# Nanobody substitutions against PqqD

The target was coenzyme PQQ synthesis protein D (PqqD) from Synechococcales.

Target sequence: MSFQRLMTSSTKRFKQHHHAVCTELDGEVALFQSKTCDYLVLNETGSAIWKVLKAQPTLPEICKHLQDEYEVAPDECKLSVEAWLEAALEKNVIVVVDD

Starting nanobody, numbered sequentially along the chain: EVKLVESGGGLVQPGGSLRLSCAASGSIPNMKAVGWYRQTPGKQRDLVADIFAFDMLFYGDSVKGRFTISRDNTKNTVYLQMNSLKPEDTAVYYCYGRSKNGEKYWGQGTQVTVSS

All structures and effects on binding described here were computed, and none was measured.

## Round 1: F58W

The F58W variant was predicted to bind the target better and became the parent for the next round. In CDR2, F58 had packed against target D38, L40 and K91, and tryptophan kept the same partners. Its larger ring may have covered the leucine and the lysine's aliphatic stem more fully.

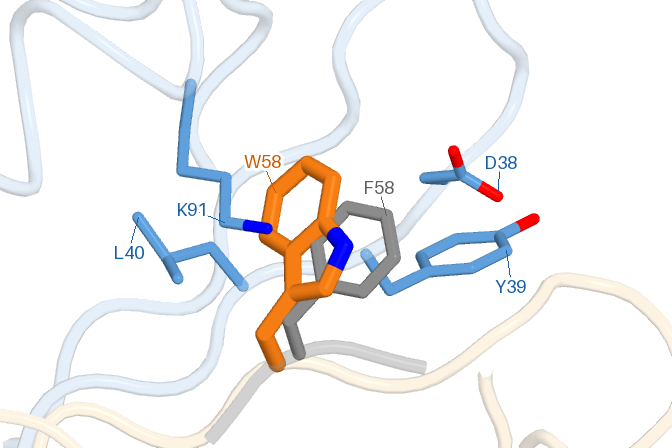
F58W beside target D38, L40 and K91, with the old side chain gray, the new one orange and target residues blue. Dashes in these pictures mark polar contacts in a single prediction; a bond that most other predictions lack is treated as absent in the text.

## Round 2: K32Y

K32Y pushed predicted binding downward and was dropped. This CDR1 lysine had formed a salt bridge with E86 on a target helix, whereas tyrosine only grazed target A83. The ring apparently offered too little to replace the charge pair.

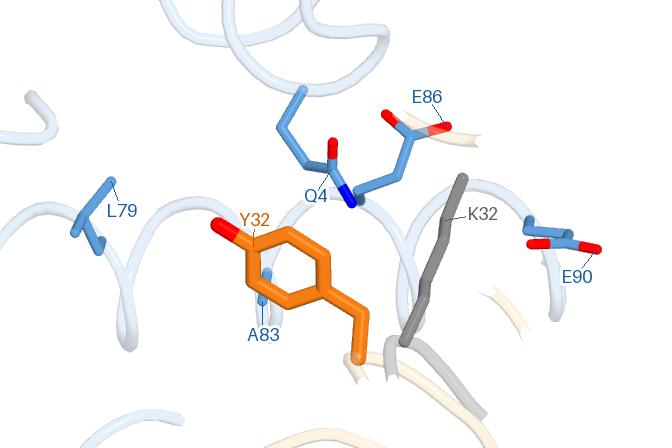
K32Y with target A83, E86 and E90.

## Round 3: R98K

Against the parent, R98K ranked lower for predicted binding and was set aside. Both arginine and lysine at this CDR3 position made only marginal contact with target E90, and the charge was conserved, so the contacts did not explain the loss.

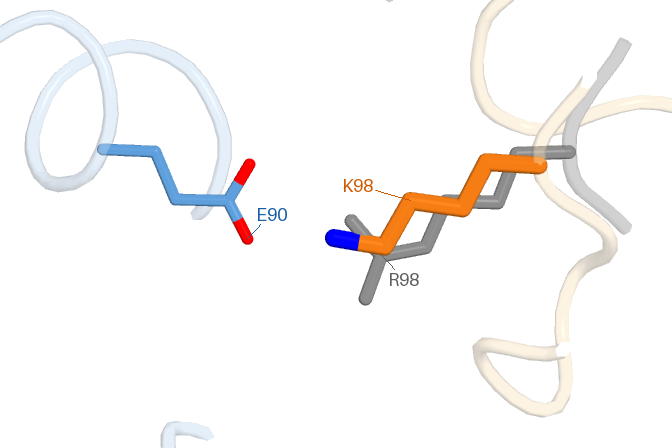
R98K with target E90.

## Round 4: N30S

Predicted affinity fell with N30S, so the parent stayed. Neither residue at this CDR1 position touched the target consistently, but the nanobody docked differently. An indirect effect through loop conformation was possible.

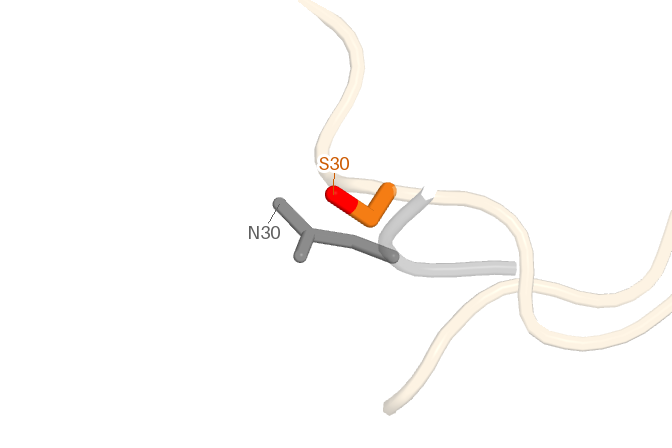
N30S, with the old binder laid onto the new pose and no target residue close enough to draw.

## Round 5: F54I

The F54I variant was predicted to bind far worse and was discarded. In CDR2, F54 had made a backbone hydrogen bond to target N43 and packed against T45, I49, S80 and W84. The variant could not be placed reliably, but I suspect that a short, branched side chain failed to fill a pocket suited to a ring.

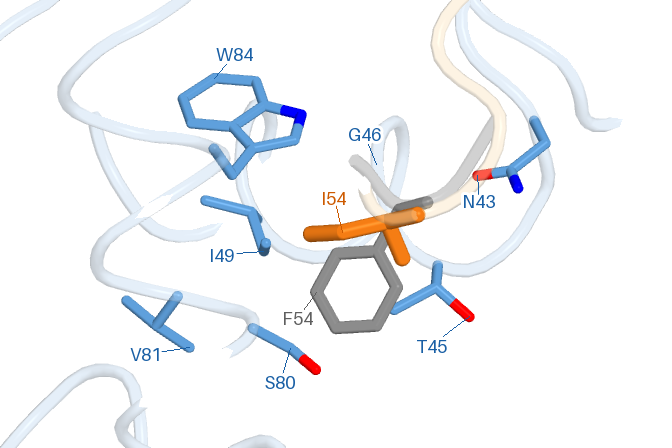
F54I with target N43, T45, I49, S80 and W84.

## Round 6: M56K

M56K drove predicted binding sharply down, gave no dependable pose and was dropped. The CDR2 methionine had lain against target L40, L42, W84 and A87, between a strand and a helix. Lysine is similarly long and flexible, but burying its charge in that hydrophobic groove would probably be costly.

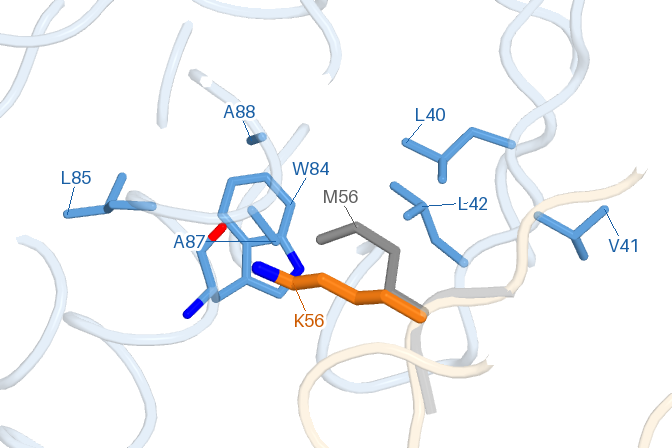
M56K laid onto the earlier design's pose, with target L40, L42, W84 and A87.

## Round 7: L57Y

Compared with the parent, L57Y ranked far lower for predicted binding and was not kept. L57 had paired with target V41 through a main-chain hydrogen bond, which tyrosine could in principle also make. With no trustworthy model of the variant complex, crowding of the strand edge by the ring remained a guess.

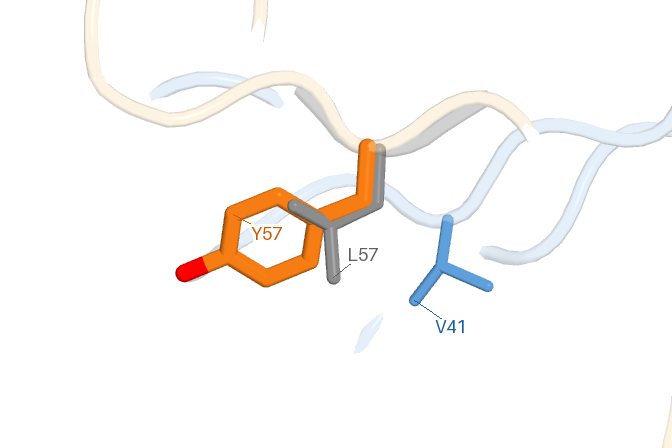
L57Y with target V41.

## Round 8: D50E

Predicted affinity was about level with D50E, and the parent was retained. The CDR2 aspartate had only brushed target K91. Glutamate kept the charge but found no stable partner, and the pose changed, so the tie said little about local fit.

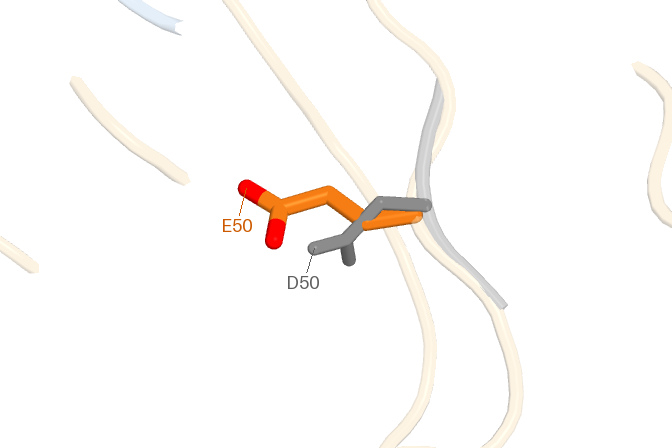
D50E, with the old binder laid onto the new pose and no target residue close enough to draw.

## Round 9: F52G

The F52G variant was predicted to bind far better and became the parent. In CDR2, F52 had packed against target A87 and K91, while glycine made no persistent contact. The gains came elsewhere: binder K32 now packed on target A83, binder L57 packed on target V41, and binder R98 formed a salt bridge with target E86.

My reading is that the ring had propped the surfaces apart, although glycine's backbone freedom may also have helped. A side chain can make contacts and still cost more than it contributes.

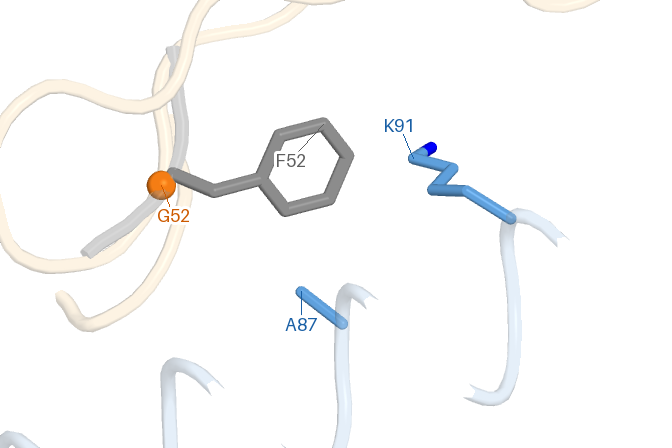
F52G with target A87 and K91.

## Round 10: D55A, M56Q, L57T and Y59F

Together, D55A, M56Q, L57T and Y59F sent predicted binding steeply down, and the parent stayed. In CDR2, D55 had skimmed target V41 and N43, M56 had filled the hydrophobic groove, and L57 and Y59 had paired backbones with target V41 and Y39. No reliable pose emerged. A polar glutamine in the groove was a plausible culprit, but the effects could not be separated.

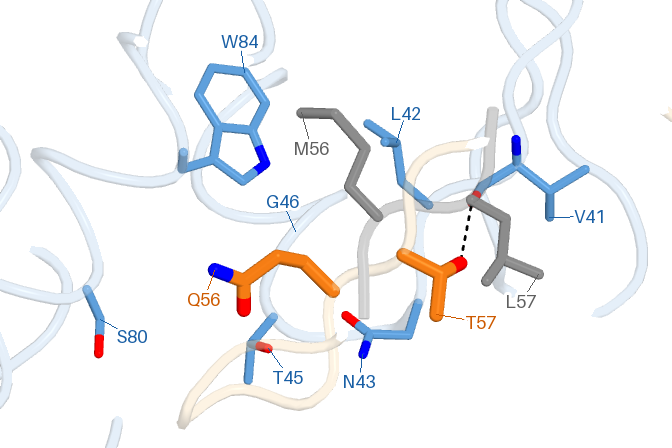
M56Q and L57T with target V41, L42, N43 and W84.

## Round 11: N101S

Benchmarked against the parent, N101S ranked about equally for predicted binding and was not adopted. Neither side chain at this CDR3 position engaged the target steadily, consistent with a neutral exchange of small polar residues.

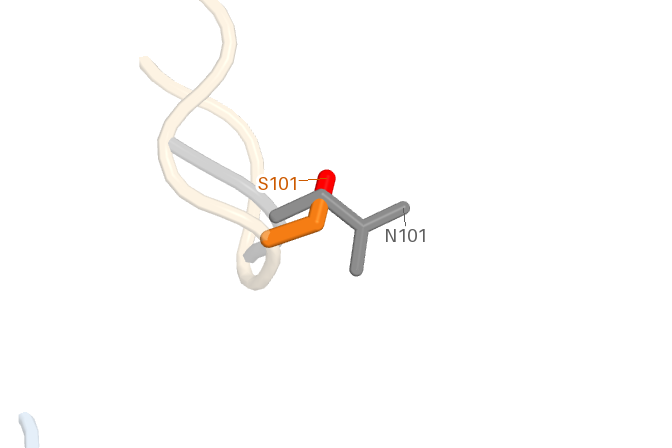
N101S, with no target residue close enough to draw.

## Round 12: D55R

Predicted affinity dropped steeply with D55R, which was discarded. D55 had only lightly touched target V41 and N43, and the variant's placement was uncertain, so contacts offered little explanation. Lying between binder F54 and M56, the aspartate may have supported the turn that presented them.

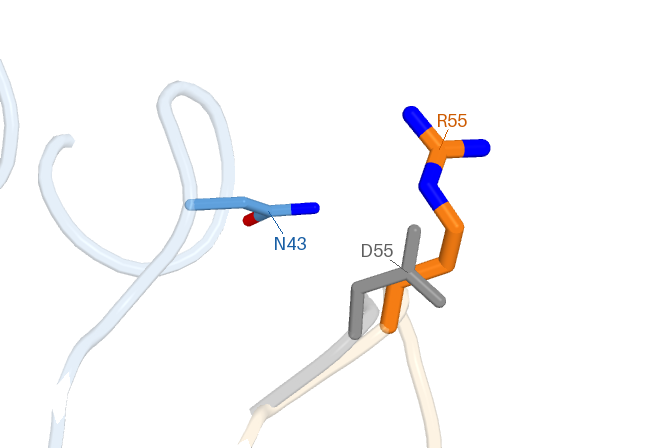
D55R with target N43.

## Round 13: F54I, W58Y, R98K and K104Y

The variant carrying F54I, W58Y, R98K and K104Y was predicted to bind far worse and was dropped. The pose shifted. Binder I54 kept the backbone hydrogen bond to target N43 but lost the phenylalanine's packing on I49, L66, V72 and V81.

Binder Y58 preserved the tryptophan's packing and added a hydrogen bond to target D38. In CDR3, K98 merely grazed target E90, where arginine had bridged both E86 and E90, and position 104 stayed clear of the target. The underfilled pocket fitted round 5, though this round did not isolate it.

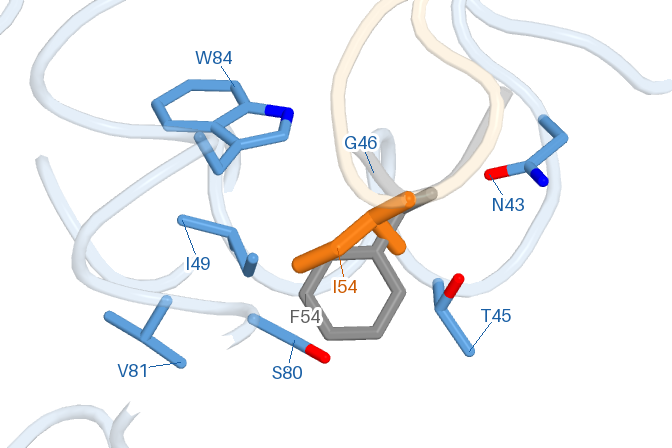
F54I with target N43, T45, I49, V81 and W84.

## Round 14: D50N, F54Y, M56V and L57Y

Combining D50N, F54Y, M56V and L57Y pushed predicted binding far down, left no credible pose and did not displace the parent. The set removed the charge with which binder D50 now bridged target K91, added a hydroxyl to the pocket-filling ring, shortened the groove residue and repeated the substitution from round 7. Any of these could have contributed.

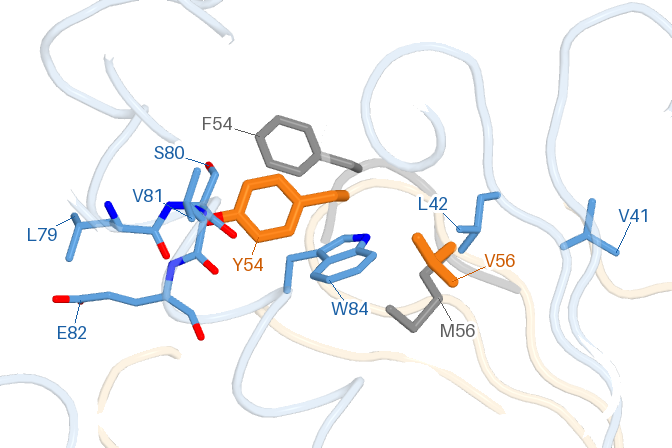
F54Y and M56V laid onto the earlier design's pose, with target V41, L42, S80, V81 and W84.

## Round 15: D50E, A53V, D55H and W58S

Relative to the parent, the variant with D50E, A53V, D55H and W58S ranked far lower for predicted binding and was set aside. Its docking was uncertain. Binder A53 had sat against target A83 and W84, perhaps leaving no room for valine, and serine could hardly replace the packing of binder W58. The salt-bridging D50 and lightly contacting D55 changed too, so no single cause stood out.

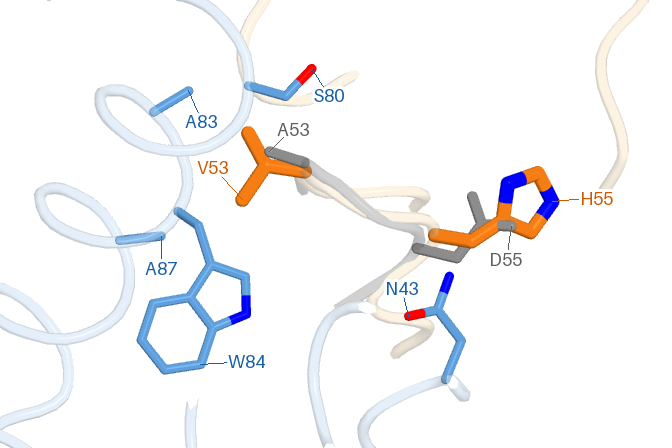
A53V and D55H with target N43, A83, W84 and A87.

## Round 16: P29S, W58F, R98K and K104Y

Predicted affinity rose with P29S, W58F, R98K and K104Y, and this variant became the parent. The restored binder F58 packed on target D38, L40 and K91 as tryptophan had, and K98 kept the arginine's salt bridges to target E86 and E90. Positions 29 in CDR1 and 104 in CDR3 made no steady contact before or after.

The contacts did not explain the gain, and no one substitution could be credited. Still, lysine 98 and phenylalanine 58 had each been the less favored residue in earlier rounds, suggesting that their effects depended on the surrounding sequence.

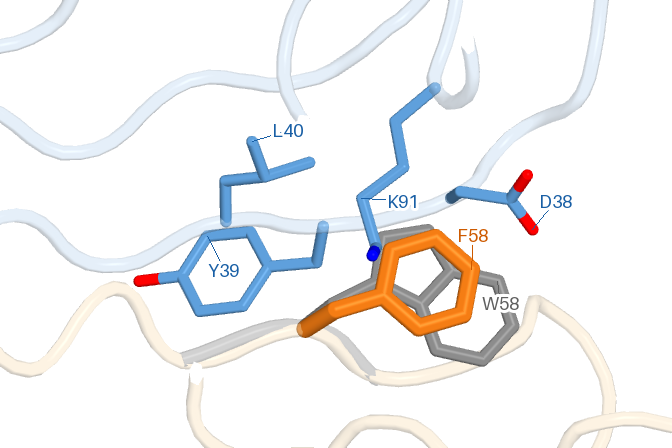
W58F with target D38, Y39, L40 and K91.

## Round 17: D50I

The D50I variant was predicted to bind far worse, had no reliable pose and was dropped. Isoleucine could not make the aspartate's salt bridge to target K91. Charge probably mattered, since glutamate had been tolerated here, albeit in an earlier parent and a different pose.

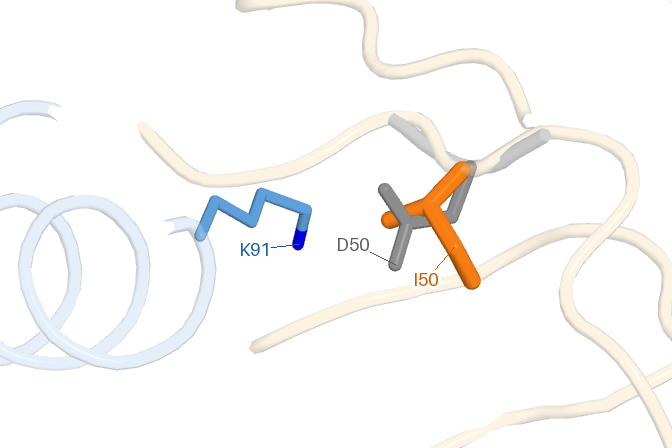
D50I laid onto the earlier design's pose, with target K91.

## The final design

The best design came from round 16 and differed from the start by P29S, F52G, R98K and K104Y. It was predicted to bind far better than the starting nanobody, with a confidently modelled interface.

Final sequence: EVKLVESGGGLVQPGGSLRLSCAASGSISNMKAVGWYRQTPGKQRDLVADIGAFDMLFYGDSVKGRFTISRDNTKNTVYLQMNSLKPEDTAVYYCYGKSKNGEYYWGQGTQVTVSS

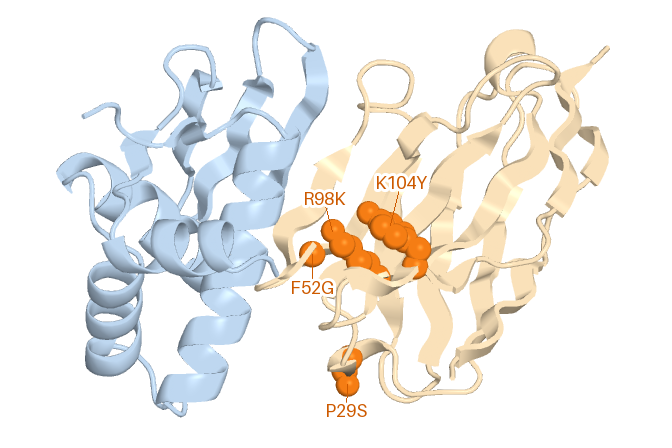
The final complex, with the target pale blue, the binder pale orange and side chains that differ from the start as orange spheres.

## What this target wants

The predictions favored an interface built around CDR2. Binder F54 filled the pocket lined by target T45, I49, L66, V81 and W84, while M56 supplied a flexible, uncharged side chain to the groove around target L40, L42 and W84. Binder L57 and Y59 paired backbones with target V41 and Y39, and framework D61 and K64 rested on target C37 and Y39. Binder position 58 suited an aromatic, either phenylalanine or tryptophan, and position 52 did much better as glycine than as phenylalanine.

Around this core, the models favored complementary charges: binder D50 opposite target K91, K32 opposite target E86, and lysine or arginine at 98, depending on context, opposite target E86 and E90.

They argued against isoleucine at binder position 54, lysine at 56, tyrosine at 57 and loss of charge at 32 or 50. They also favored keeping binder N30 and D55, although neither made much contact with the target.